Student: The target is an ImmA/IrrE family metallo-endopeptidase from Clostridium: MNNADVYNNIEDFKKRMKKEFVNINVENGIEIIKALRSKDNILVLEFPNKIGISGITQIKKDRNKDYICIYVNTNEPIGRRNFSFLHEIYHVFYEKSNRGYSLKRYFKTDDIEKRAEIFASNILIPRDKLLIELKRHGCKKGKAITMDKIFKLQIKFKASFQAIACSIESLNKDSRYNERYQKYIPNIEANIRRYYQKWDDLEEKTLFDNKNNNLNSIKPEYIFPEKFKEDIYKNFKCGRISKNDILSIYDFFGEELK

The starting nanobody, numbered sequentially, is: QLQLVESGGGLVQAGGSMRLSCAASGFIEDWYLGWHRQAPGKQRELVAKILGLFTLYDDSVKGRFTISRDNTKNTVYLQMNSLKVEDTAVYYCAALDFVSRYISLYWGQGTQVTVSS

Backbone model:
Amino acid sequence: MNNADVYNNIEDFKKRMKKEFVNINVENGIEIIKALRSKDNILVLEFPNKIGISGITQIKKDRNKDYICIYVNTNEPIGRRNFSFLHEIYHVFYEKSNRGYSLKRYFKTDDIEKRAEIFASNILIPRDKLLIELKRHGCKKGKAITMDKIFKLQIKFKASFQAIACSIESLNKDSRYNERYQKYIPNIEANIRRYYQKWDDLEEKTLFDNKNNNLNSIKPEYIFPEKFKEDIYKNFKCGRISKNDILSIYDFFGEELK
Amino acid sequence: QLQLVESGGGLVQAGGSMRLSCAASGFIEDWYLGWHRQAPGKQRELVAKILGLFTLYDDSVKGRFTISRDNTKNTVYLQMNSLKVEDTAVYYCAALDFVSRYISLYWGQGTQVTVSS
Repeated sequence: MNNADVYNNIEDFKKRMKKEFVNINVENGIEIIKALRSKDNILVLEFPNKIGISGITQIKKDRNKDYICIYVNTNEPIGRRNFSFLHEIYHVFYEKSNRGYSLKRYFKTDDIEKRAEIFASNILIPRDKLLIELKRHGCKKGKAITMDKIFKLQIKFKASFQAIACSIESLNKDSRYNERYQKYIPNIEANIRRYYQKWDDLEEKTLFDNKNNNLNSIKPEYIFPEKFKEDIYKNFKCGRISKNDILSIYDFFGEELK
Repeated sequence: QLQLVESGGGLVQAGGSMRLSCAASGFIEDWYLGWHRQAPGKQRELVAKILGLFTLYDDSVKGRFTISRDNTKNTVYLQMNSLKVEDTAVYYCAALDFVSRYISLYWGQGTQVTVSS
């Protein structure tokens, strides 16, 4: 499978979402994320790590059903979490990770991870919607986009600076769009050079936070969904786990769940 | 049902090294695995845990202990270096599964580690 084949997977994924969820807007990445997180067989655990792993996917077959656990690192910009979740969703539906985890810094030679990045980007920041927003904000080919416009795009798509920058750069390189639409695609390289030394620095530096935009902030936090807490309670009540087992489970995750 | 059997405990002098093994009766690749210990008169406490590439250690053992696993042998290990008298405890292997909404926590029978001065 090559990187171009991922666009077939994106269209297949949108068809799956329409079939599974009534009246879902598959051109809204946030709506897709909310729908997937609501499924009874998908558990999302969010907590920090400092070793540079952005996400992990585990799948366990139990009797007649696949159960999915997705980890998302909270030691990354808040806007990155949506992207990381969709990245792991690609591994659920299309291609298992070779390493069993996903790195934000070292994605240069693993084609499966590159395809997952393309998938996540196109679901979170659909190219047609990005073009509409670039035109709406008066962006032009050959001109550097202002930071204010980048912040507006981040808010629109609930994405980090890196996600917006990568999507604009990817759009510049996409031969599937005819050249008349490319006149709205601005230069992002000047912003990267001005505020970062290179592409790899994008997630290590918080550029700007303001009253209306915390998506570039890093807030290391532990977020366990209510269904996980309910599962612990139900398993205790039915006698599968003891009170001491509950304490061991909380200690296993390095946080007191209360 | 998963069974866990620890081995490798015993008597060791302070400053010495020891490797504990935990053999599982089934595949452990998808499991959250850990080592706990219980000193006399104390509560059982987590020493080290491993999930995929995540390894975390209690501060009292960091830099001295290393958790690892070999999925082909269904075995998890605890390499203990620079042992101290306060490391004396019964060491338990644990396996946790919660992905299927049915939470299962399995314990081994324990292996005694005694560190003499």

Tutor: All structures and effects here come from computation, not from experiment.

Student: What do p.Trp31Phe and p.Ile103Leu do to the nanobody?

Tutor: They are predicted to weaken binding greatly, so the start remains our reference, the best design so far. There, binder Trp31 only grazes target Lys60, while Ile103 rests against target Asp231, Ile232 and Asn235 in a helix. Leucine's different branching may fit less well, but the candidate has no reliable pose to show this.

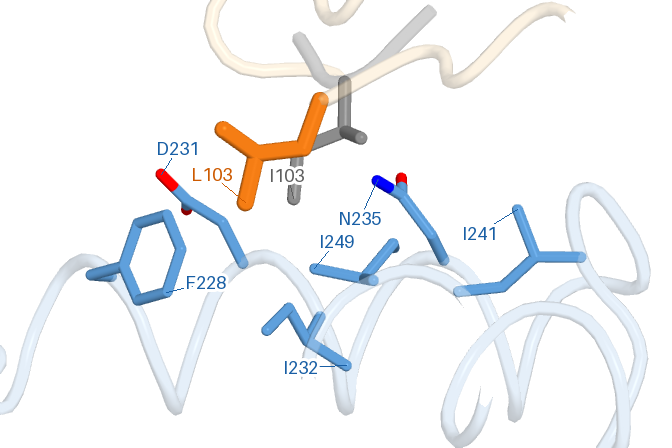
The site of p.Ile103Leu near target Asp231, Ile232 and Asn235, with the old side chain gray, the new orange and target residues blue. Throughout, dashed lines are the polar contacts of just the one model drawn; the text follows the consensus of the predictions, so the two can differ.

Student: What about p.Tyr32Glu, p.Phe98Tyr and p.Arg101Tyr?

Tutor: That candidate is far inferior by the score, and its placement is uncertain. In the reference, binder Tyr32 hydrogen-bonds to target Gln58, Phe98 fills a hydrophobic pocket, and Arg101 forms a salt bridge with target Asp231. Burying a hydroxyl or altering either charge could be costly.

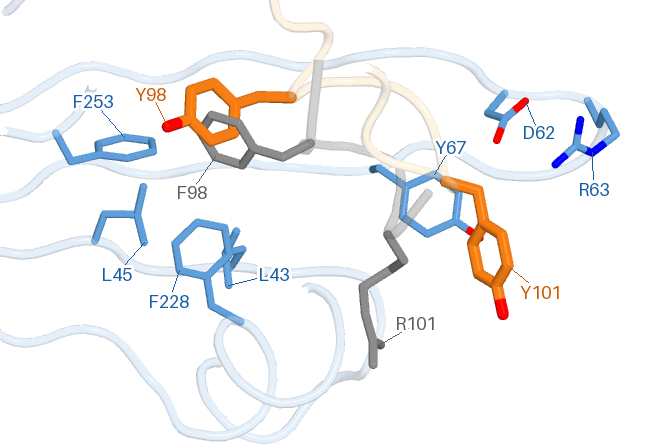
The changes p.Arg101Tyr and p.Phe98Tyr, overlaid on the reference pose near target Leu43, Tyr67 and Phe228.

Student: And p.Leu51Gln with p.Ser104Gln?

Tutor: The pair is predicted to be strongly deleterious. Binder Leu51 hardly reaches target Gln58, whereas Ser104 hydrogen-bonds to target Arg240. Glutamine may be too long to keep that bond, though the new contacts are unresolved.

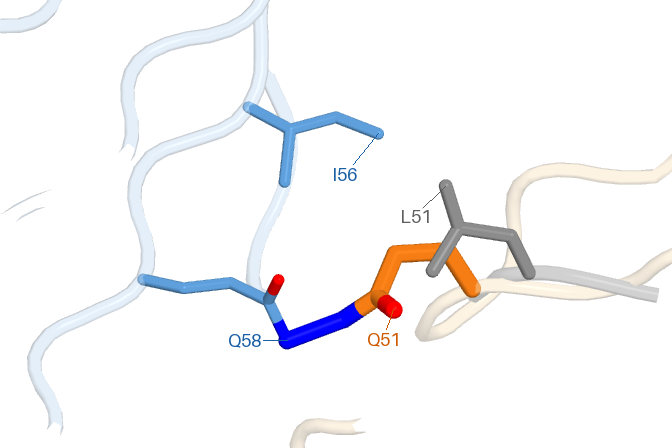
The site of p.Leu51Gln beside target Ile56 and Gln58.

Student: How do p.Leu51His, p.Asp97Lys and p.Ser100Thr fare?

Tutor: They are predicted to impair binding severely, leaving no dependable pose. Binder Asp97 normally pairs with target Lys60, and Ser100 lies against target Asp62 and Tyr67. Lysine facing lysine suggests repulsion, but that change is not isolated.

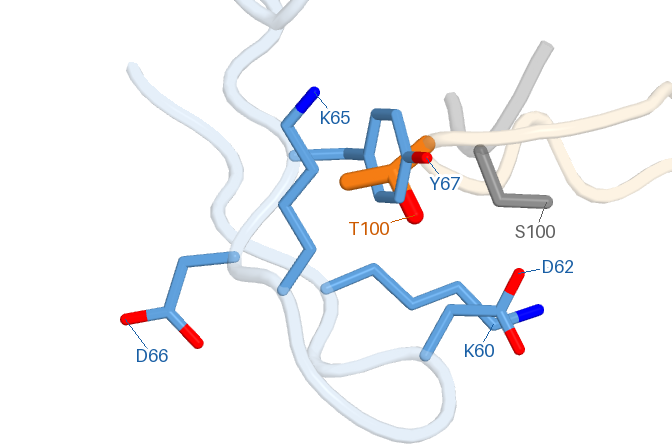
The change p.Ser100Thr, overlaid on the reference pose near target Lys60, Asp62 and Tyr67.

Student: What happens with p.Ile103Leu and p.Ser104Thr?

Tutor: They are predicted to weaken binding, so the reference stays. Binder Leu103 still meets the target helix and reaches its Phe228, but loses isoleucine's backbone hydrogen bonds to target Asn235 and Arg240. Binder Thr104 loses serine's bond to that arginine. Elsewhere, despite some new packing, the salt bridge from binder Asp97 to target Lys60 disappears. Even conservative changes seem able to shift this loop, CDR3.

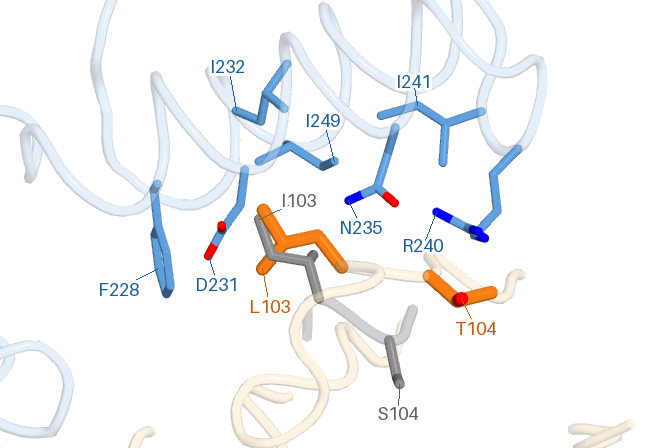
The sites of p.Ile103Leu and p.Ser104Thr near target Phe228, Asn235 and Arg240.

Student: Suppose we combine p.Ser104Leu and p.Leu105His?

Tutor: By the score, that is far inferior. Leucine cannot supply the side-chain hydrogen bond from binder Ser104 to target Arg240, and histidine may disturb the packing of binder Leu105 against target Asp245. Without a trustworthy pose, both explanations are inferences.

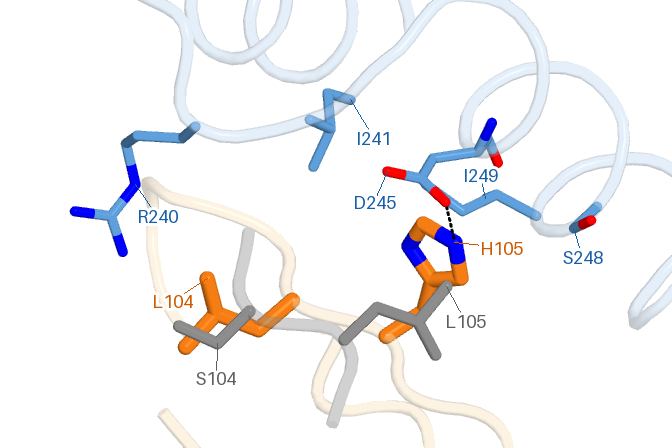
The sites of p.Leu105His and p.Ser104Leu near target Arg240, Asp245 and Ser248.

Student: What of p.Asp30Glu with p.Arg101Tyr?

Tutor: These are predicted to weaken binding sharply, with no clear placement. Binder Asp30 only brushes target Gln58 and Ile59, but Arg101 engages target Asp231 and the backbone of target Asp40. Neutral tyrosine probably suits those acidic surroundings poorly.

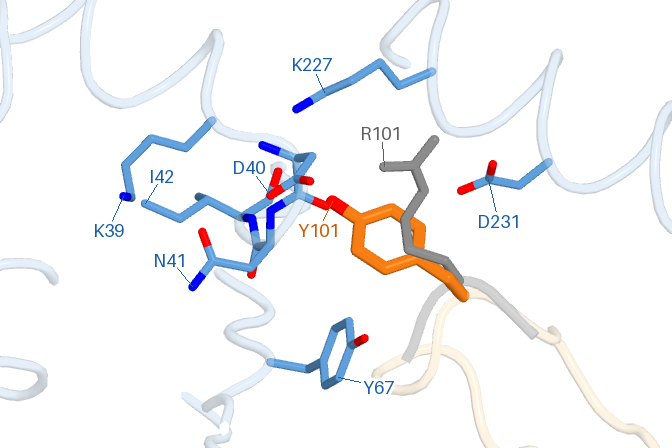
The site of p.Arg101Tyr among target Asp40, Tyr67 and Asp231.

Student: And p.Arg101His with p.Ser104Trp?

Tutor: They are predicted to be highly deleterious, and the geometry is unsettled. Histidine, shorter than arginine and mostly uncharged, may miss target Asp231, while tryptophan could crowd target Arg240.

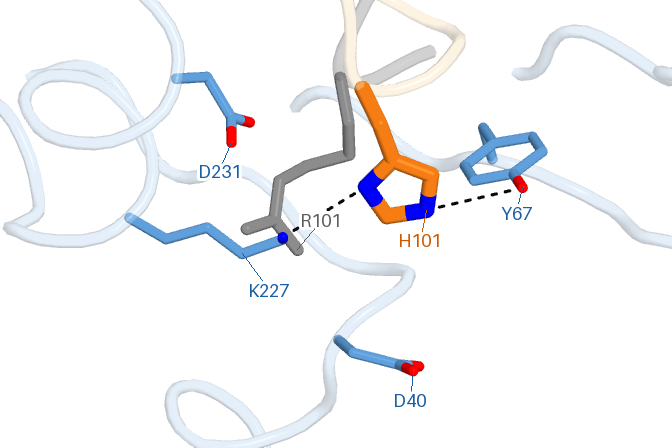
The site of p.Arg101His near target Asp40, Lys227 and Asp231.

Student: How about p.Arg101Val and p.Ile103Met?

Tutor: This candidate is much inferior by the score and cannot be placed reliably. Valine cannot form the salt bridge to target Asp231, and flexible methionine may sit less snugly than isoleucine against target Ile232.

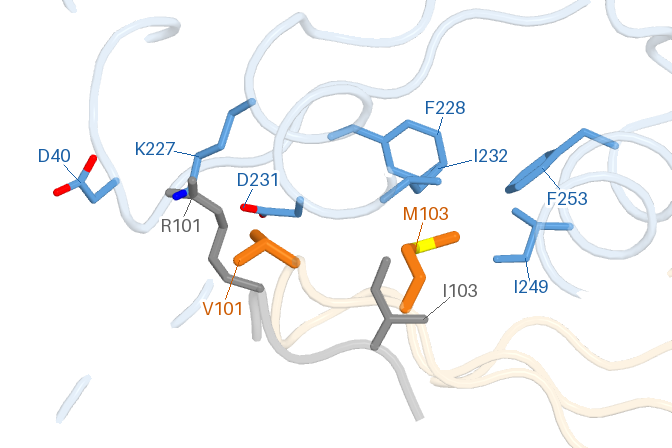
The sites of p.Ile103Met and p.Arg101Val near target Asp40, Asp231 and Ile232.

Student: What follows from p.Gly34Pro, p.Leu51Ile and p.Phe98Asn?

Tutor: They are predicted to impair binding greatly. Binder Gly34 and Leu51 make only marginal contact, but Phe98 nestles among target Leu43, Leu45, Cys69, Phe228 and Phe253. Small, polar asparagine would likely underfill that pocket, and proline could distort the nanobody's backbone. No credible pose separates these possibilities.

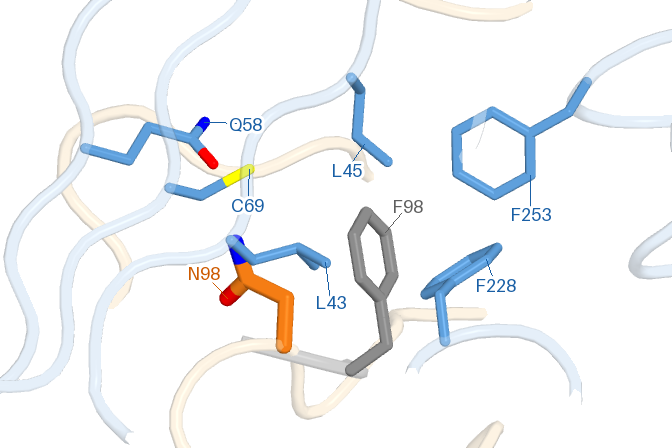
The site of p.Phe98Asn among target Leu43, Leu45, Phe228 and Phe253.

Student: And p.Leu33Gln with p.Ile103Leu?

Tutor: Together they are predicted to weaken binding severely, with the new contacts unknown. Binder Leu33 scarcely meets target Phe252, so glutamine might act through the nanobody's own fold, while Leu103 may again disturb the backbone bond to target Asn235.

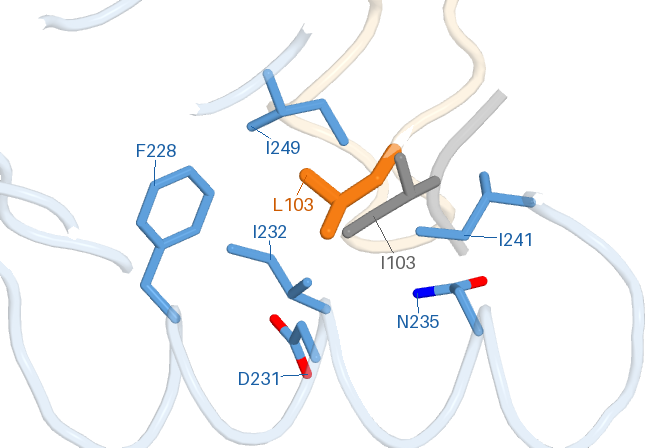
The site of p.Ile103Leu beside target Ile232, Asn235 and Ile241.

Student: What about p.Tyr32Ala, p.Tyr102Phe and p.Ile103Leu?

Tutor: The score rates them far inferior, and no convincing pose emerges. Alanine removes the binder ring lying against target Gln58 and Phe252, whereas phenylalanine retains a ring that could meet target Arg240. The loss cannot be apportioned among the three changes.

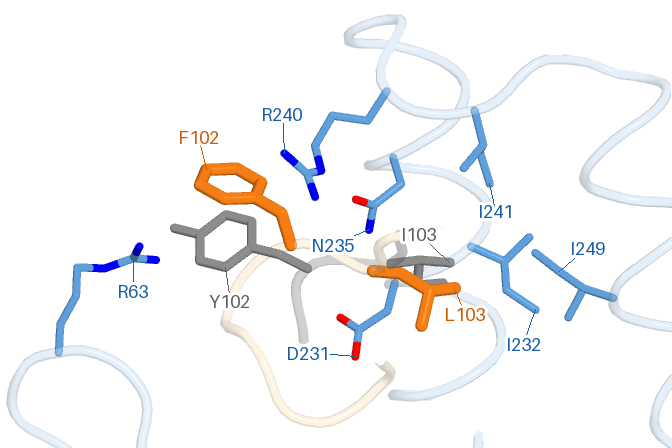
The changes p.Ile103Leu and p.Tyr102Phe, overlaid on the reference pose near target Ile232, Asn235 and Arg240.

Student: How do p.Val99Tyr, p.Arg101Asn and p.Leu105Tyr compare?

Tutor: They are predicted to be strongly deleterious, so the start is still the reference. Binder Val99 fits against target Lys60, Tyr67, Ile68 and Cys69. Tyrosine may be too bulky there or beside target Asp245, and asparagine lacks arginine's charge, but the new arrangement is uncertain.

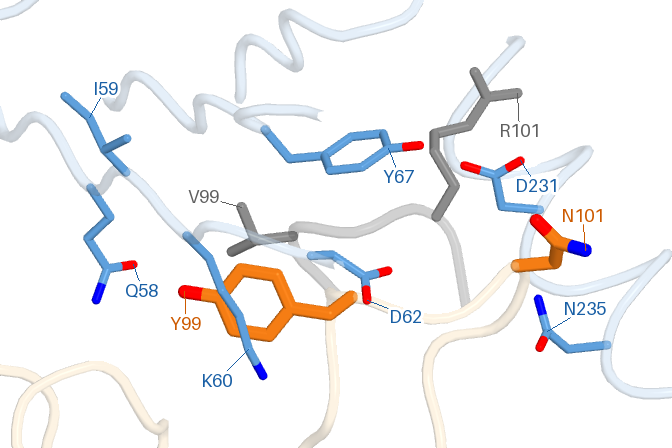
The changes p.Arg101Asn and p.Val99Tyr, overlaid on the reference pose near target Lys60, Tyr67 and Asp231.

Student: What happens with p.Asp30Asn, p.Leu53Val and p.Phe54Ile?

Tutor: They are predicted to strengthen binding greatly, and this candidate becomes the reference. Where aspartate hardly made contact, binder Asn30 lies against target Gln58 and hydrogen-bonds to the backbone of target Ile59, plausibly because its amide can donate a hydrogen. Binder Val53 keeps target Tyr101 and adds target Ile53. Binder Ile54 keeps target Asn49 and Ile56, exchanging target Ile51 for Tyr71. Compact, branched side chains may suit this largely hydrophobic patch, though no single change can take the credit.

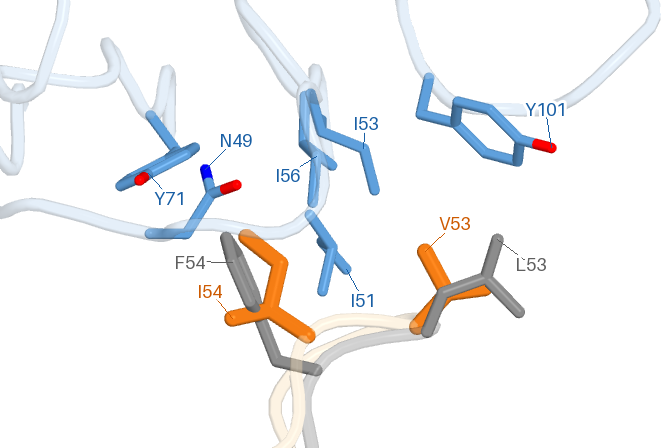
The sites of p.Phe54Ile and p.Leu53Val near target Ile53, Ile56, Tyr71 and Tyr101.

Student: And p.Trp31Phe with p.Gly52Val, on that reference?

Tutor: They are predicted to improve binding, and both are kept. Binder Gly52 only skimmed target Gln58, whereas valine settles against target Ile56, perhaps extending the hydrophobic contact. Neither ring at binder position 31 has a steady partner, so contacts do not explain its role. The gain comes although binder Ser100 loses target Asp62 and binder Tyr102 loses target Arg63.

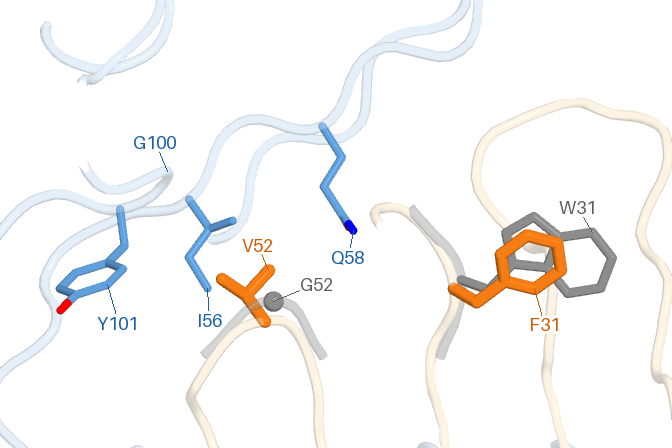
The sites of p.Gly52Val and p.Trp31Phe with target Ile56, Gln58 and Tyr101.

Student: Which design is best overall?

Tutor: This last one, far superior to the start by the score, with a confidently modelled interface. It carries p.Asp30Asn, p.Trp31Phe, p.Gly52Val, p.Leu53Val and p.Phe54Ile: QLQLVESGGGLVQAGGSMRLSCAASGFIENFYLGWHRQAPGKQRELVAKILVVITLYDDSVKGRFTISRDNTKNTVYLQMNSLKVEDTAVYYCAALDFVSRYISLYWGQGTQVTVSS

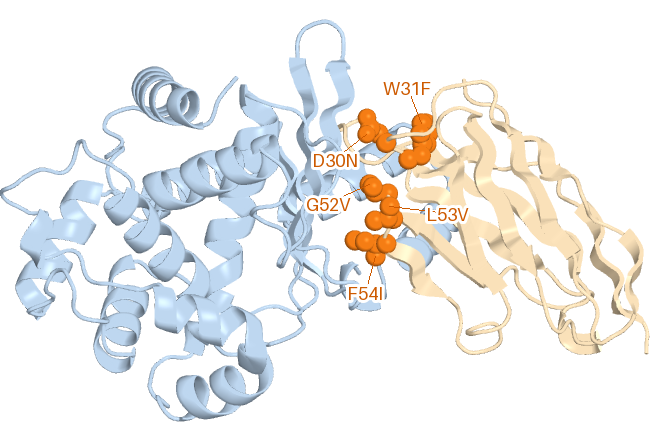
The whole final complex, with the target pale blue, the binder pale orange and side chains differing from the start as orange spheres.

Student: So what does this target want from a binder?

Tutor: The predictions favor preserving CDR3: aromatic Phe98 in the hydrophobic pocket, branched Val99 and Ile103 against strand and helix, and small, polar Ser104 beside target Arg240. Binder Asp97 complements target Lys60, while binder Arg101 pairs with an acid, target Asp40 in the final model. Binder Tyr32, Lys49 and Leu96 gather around target Phe252.

They also favor, in combination, an amide at binder position 30 and compact hydrophobic side chains at 52 to 54. They disfavor candidates that remove or reverse CDR3's charges, put polar groups at 98, reshape 103 or enlarge 104, although each of these was assessed only alongside other changes.